The starting design is an antibody Fv modelled against a heavy-metal-associated domain-containing protein from Deinococci.

Target sequence: MADATARVLMGVRGMDTPEARERVMATLRFVPGVMEVTPGDAGRVAVEYDAGEITAMDLIRALRKIGFLAGME

Starting design: VH: QVQLVQSGAEVKKPGASVKVSCKASGYTRGKRSFNWMRQAPGQGLEWMGWIDPNTGYAKYADKFQGRVTFTLDTSISTAYMELSRLRSDDTAVYYCARTSASTNYFLYWGQGTLVTVSS VL: DVVMTQSPLSLPVTLGQPASISCRSSQSIDNSDIITFFHWYLQKPGQSPQLLIYKISNRFSGVPDRFSGSGSGTDFTLKISRVEAEDVGVYYCMQMSPFSATFGQGTKLEIK

Residues are numbered sequentially along each chain, and those marked heavy or light belong to the antibody. Light F37, M96 and P98 gather with heavy N104 around F30, on a target helix. Light F99 and CDR-H2 line the same helix, where heavy D52 forms a salt bridge with target R29. Light I34 and I35 rest against a second target helix, around A62, while heavy R32 hydrogen-bonds to the target backbone. All structures and effects described here are computed predictions, untested by experiment.

## Design 1: heavy D52M

What happens when methionine replaces this CDR-H2 aspartate? Heavy D52M is predicted to bind far more weakly than the start. The aspartate sits near the like charge of target E22 but pairs with target R29. Methionine only grazes that arginine, the pose shifts, and heavy Y57 loses target E19. The salt bridge seems to outweigh any repulsion.

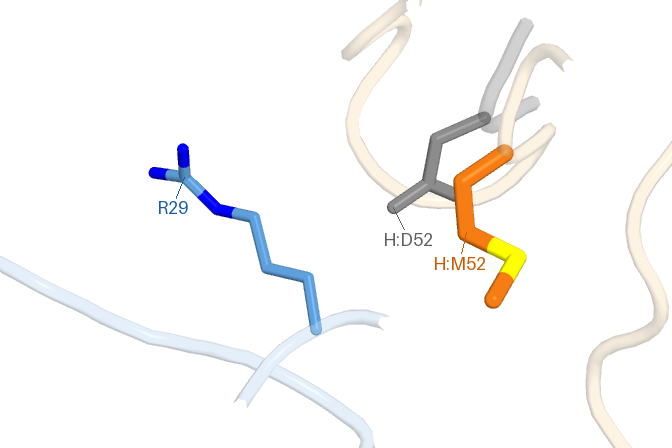
Heavy D52M near target R29, with the old binder laid onto the new pose, the old side chain in gray, the new in orange and the target in blue. Only one of the repeated predictions is pictured each time, with dashes for its possible hydrogen bonds; a bond that most other predictions lack is treated as absent in the text.

## Design 2: heavy Y57K

How does lysine fare beside two target glutamates? With heavy Y57K, predicted affinity decreases. The CDR-H2 tyrosine lies against target E19 and E22 and hydrogen-bonds to E19. Lysine keeps only the E22 contact and forms no salt bridge, while heavy W50 loses target A26. Nearby opposite charges do not necessarily pair.

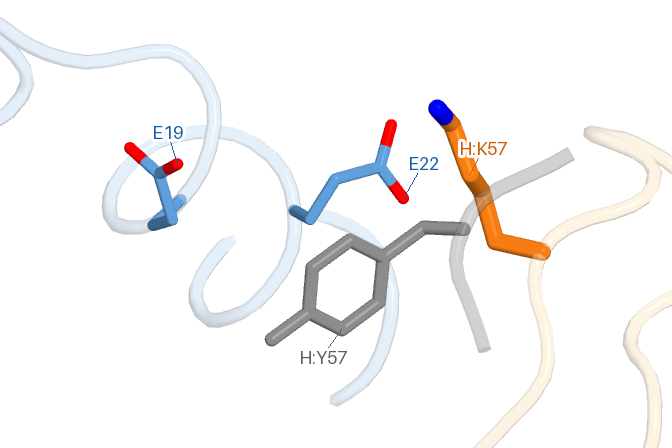
Heavy Y57K beside target E19 and E22.

## Design 3: light F99T

Can threonine stand in for a CDR-L3 phenylalanine? Light F99T is computed to be unfavorable. The ring rests on target R23 and A26, whereas threonine makes no lasting contact, probably because it is too short to reach the helix. The hydrogen bond from heavy Y57 to target E19 also disappears.

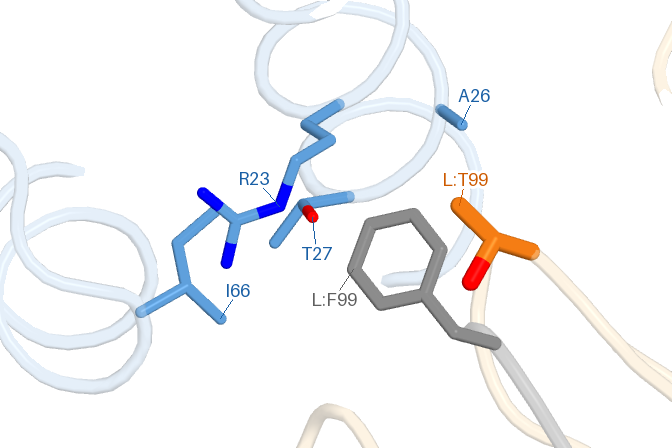
Light F99T with target R23, A26, T27 and I66.

## Design 4: light P98F

What does an aromatic ring do one position earlier? Predicted affinity decreases with light P98F. Phenylalanine keeps proline's contacts with target T27 and F30 and adds A26, but heavy Y57 parts from target E19. Proline restricts the backbone, and its effect on loop shape may matter more than the added surface.

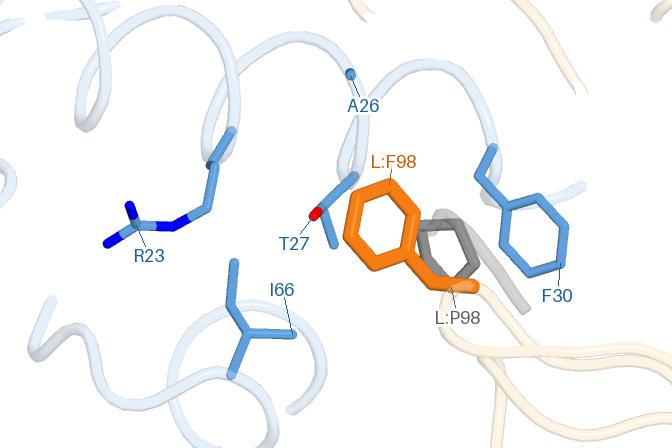
Light P98F with target R23, A26, T27, F30 and I66.

## Design 5: light I34N

Does a polar side chain suit this CDR-L1 position? Light I34N is predicted to bind more weakly, so the start remains the incumbent, the best design so far. Isoleucine nestles against target V31, D58 and A62. Asparagine, although similar in size, only brushes target F30, V31, P32 and D58, suggesting that the site needs nonpolar packing. Heavy Y57 again loses target E19.

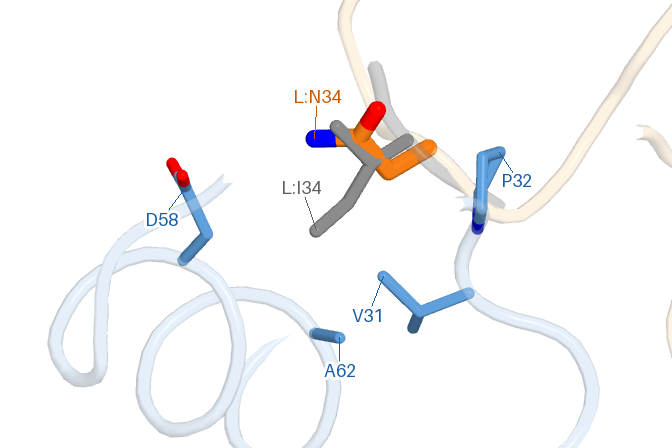
Light I34N among target V31, P32, D58 and A62.

## Design 6: light M96I

What if a branched side chain replaces methionine in CDR-L3? Light M96I is predicted to bind more tightly and becomes the incumbent. Both residues contact target F30, but the less flexible isoleucine may support the ring more steadily. Elsewhere, heavy S102 gains a backbone-to-backbone hydrogen bond with target G33. Heavy Y57 loses target E19 here too, so that loss alone is unlikely to explain the earlier results.

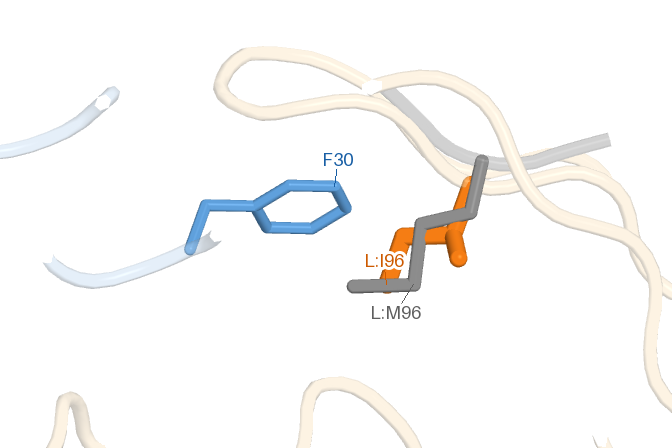
Light M96I next to target F30.

## Design 7: light S97Y

How does tyrosine compare with serine at the next position? Light S97Y is computed to be strongly unfavorable. Either residue only skims target F30, so local contacts do not explain the result. Heavy Y57 regains contact with target E19, but heavy R29 loses its salt bridge to target E48, and hydrogen bonds break between heavy R32 and target V34 and between heavy S102 and target G33. The added bulk may disturb how the loops sit together.

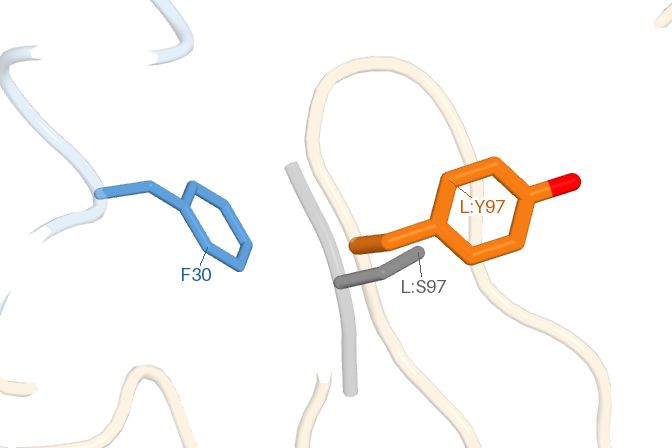
Light S97Y near target F30.

## Design 8: light N31D

Does a new negative charge in CDR-L1 matter? Predicted affinity is essentially unchanged by light N31D, and the mutation is not carried forward. Neither asparagine nor aspartate makes a persistent contact with the target, which fits the neutral result.

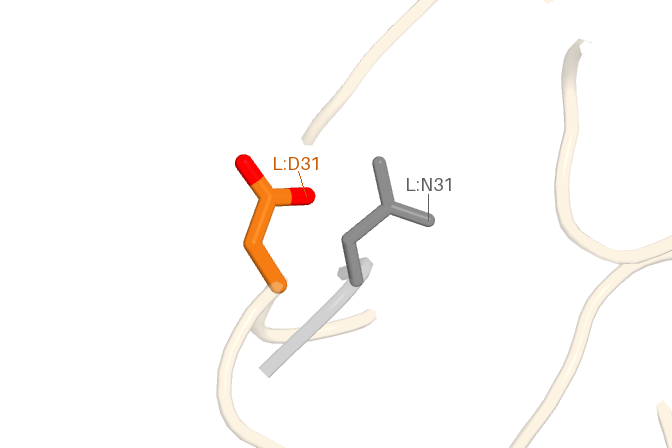
Light N31D, with no target residue close enough to show.

## Design 9: heavy R29E

What follows from reversing a charge in CDR-H1? Predicted affinity increases with heavy R29E, which joins light M96I in the incumbent. The arginine forms a salt bridge with target E48, while glutamate has no stable target contact. The contacts do not explain the gain, though it suggests that this bridge is dispensable.

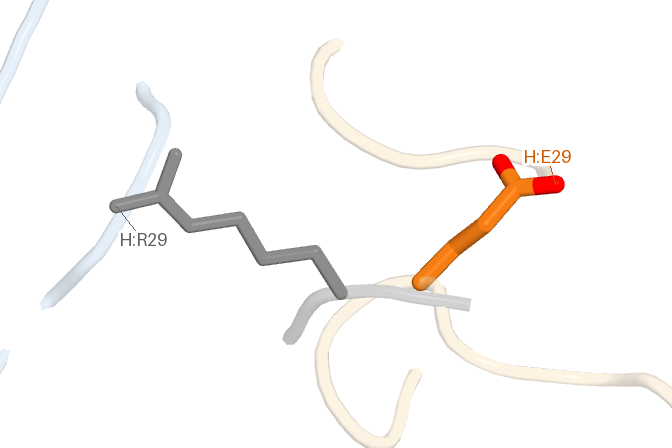
Heavy R29E, with the old binder laid onto the new pose and no target residue near enough to draw.

## Design 10: light F37L

Can leucine do the work of this CDR-L1 ring? Light F37L is predicted to bind more weakly than the incumbent. Both side chains touch target F30 and P32, but neighboring contacts change: light I35 trades target A62 for F30, and light D33 gains a salt bridge with target K65. The broader aromatic ring may fill this space better and keep the loop seated.

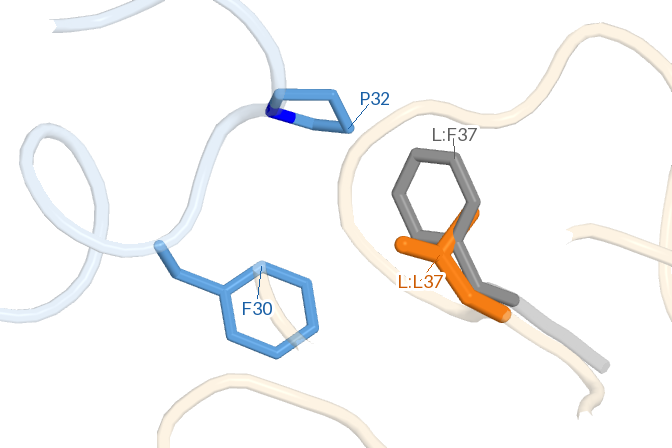
Light F37L against target F30 and P32.

## Design 11: light I34R

What does arginine do near target D58? Predicted affinity decreases sharply with light I34R. In the incumbent, isoleucine contacts target V31, D58, A62 and K65. Arginine forms a salt bridge with target D58 and reaches I54, but gives up the other three, and the pose shifts. As with asparagine, a polar group appears to be a poor substitute for a compact hydrophobic fit.

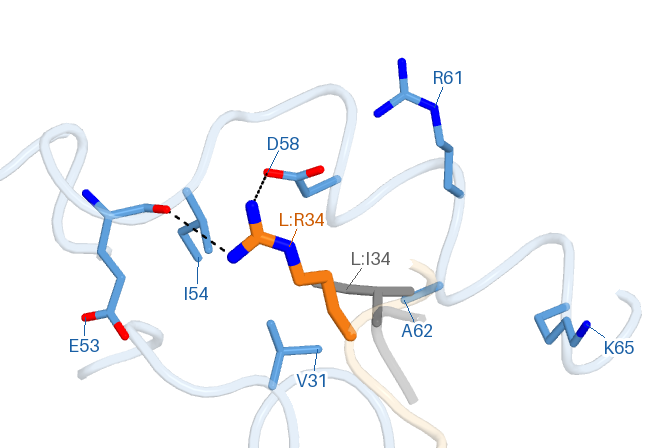
Light I34R with target V31, I54, D58, A62, K65 and their neighbors.

## Design 12: light F99E

Does glutamate suit the position facing target R23? Light F99E is computed to be highly unfavorable. It forms a salt bridge with that arginine but loses the ring's contact with target A26, and heavy N104 loses a hydrogen bond to the backbone of target F30. Together with the threonine result, this points to a need for a large nonpolar face against the helix.

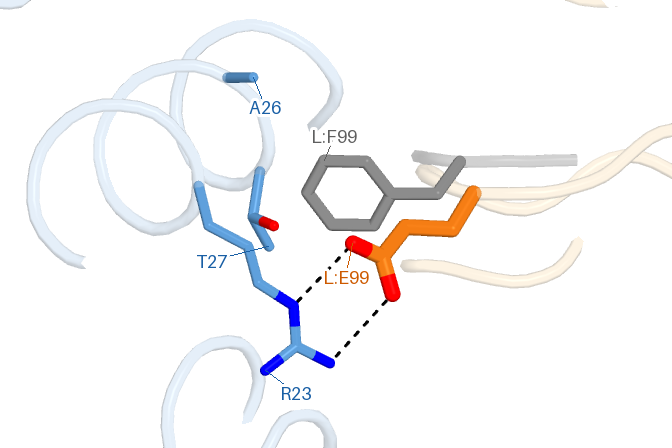
Light F99E beside target R23, A26 and T27.

## Design 13: light I96P

How does proline compare with isoleucine against target F30? Light I96P is predicted to bind much more weakly. The F30 contact persists, and light D33 and I35 gain contacts, but light F99 leaves target A26 and light K55 loses its salt bridge with target E53. Unlike methionine and isoleucine, proline lacks a backbone NH and tightly limits backbone angles, so it may distort CDR-L3.

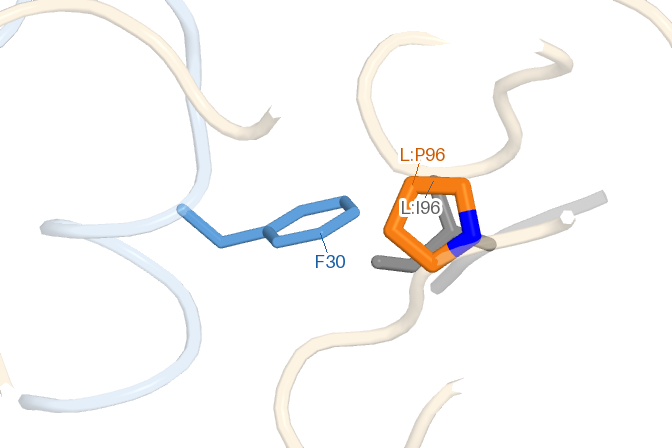
Light I96P alongside target F30.

## Design 14: heavy S102G

What happens when a CDR-H3 side chain is removed? Heavy S102G is computed to be favorable and is carried into the incumbent. Serine touches target G33 and shares a backbone hydrogen bond with it. Glycine bonds backbone to backbone with both target G33 and V34, although heavy N54 loses contact with target R29. Its small size and flexibility probably let the loop align more closely with the target strand.

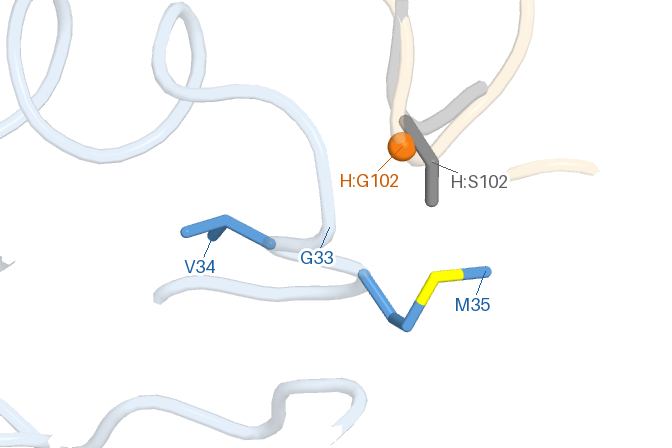
Heavy S102G along target G33, V34 and M35.

## Design 15: heavy G102M

What does a long side chain do in the same place? With heavy G102M, predicted affinity decreases, and glycine stays. Methionine lies against target G33, M35 and D50, but the backbone bond to target V34 is lost, as is the bond from heavy R32 to the backbone of target M35. Across serine, glycine and methionine, backbone pairing seems to count for more than side-chain contact.

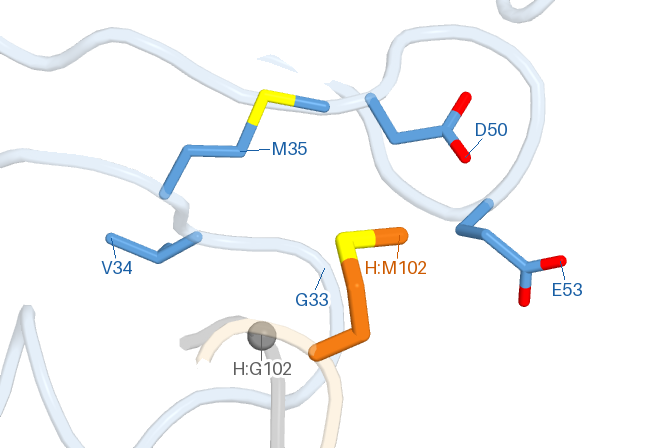
Heavy G102M with target G33, V34, M35, D50 and E53.

## The best design and what the target favors

The best design in the series combines heavy R29E/S102G with light M96I. It is predicted to bind far more tightly than the start, and its interface is modelled with confidence.

Final design: VH: QVQLVQSGAEVKKPGASVKVSCKASGYTEGKRSFNWMRQAPGQGLEWMGWIDPNTGYAKYADKFQGRVTFTLDTSISTAYMELSRLRSDDTAVYYCARTSAGTNYFLYWGQGTLVTVSS VL: DVVMTQSPLSLPVTLGQPASISCRSSQSIDNSDIITFFHWYLQKPGQSPQLLIYKISNRFSGVPDRFSGSGSGTDFTLKISRVEAEDVGVYYCMQISPFSATFGQGTKLEIK

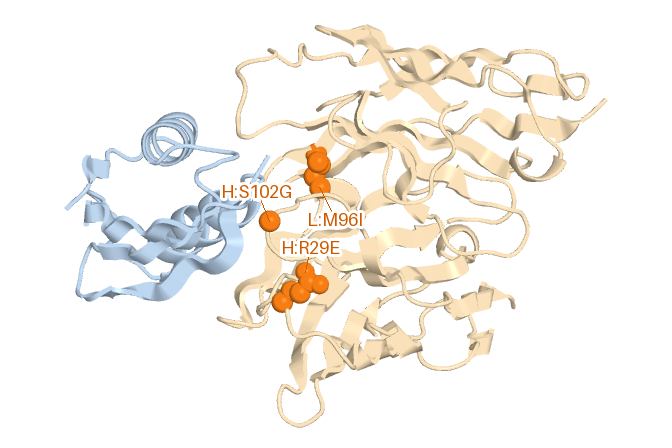
The whole final complex, with the target in pale blue, the binder in pale orange and side chains that differ from the start as orange spheres.

The predictions favor a hydrophobic cradle for target F30, with an aromatic ring at light 37, isoleucine at light 96 and proline at light 98. Around it, they favor phenylalanine at light 99 against target R23 and A26, and a branched nonpolar residue at light 34 against target D58 and A62.

On the heavy chain, they favor aspartate at 52 to pair with target R29, tyrosine over lysine at 57 beside target E22, and glycine at 102, which joins heavy R32 in hydrogen-bonding to the backbone of the target strand. Glutamate is preferred to arginine at heavy 29, for reasons the contacts leave open.

The predictions argue against bulk at light 97 or heavy 102, proline at light 96, and polar or charged replacements at light 34 or 99, even when these create a salt bridge.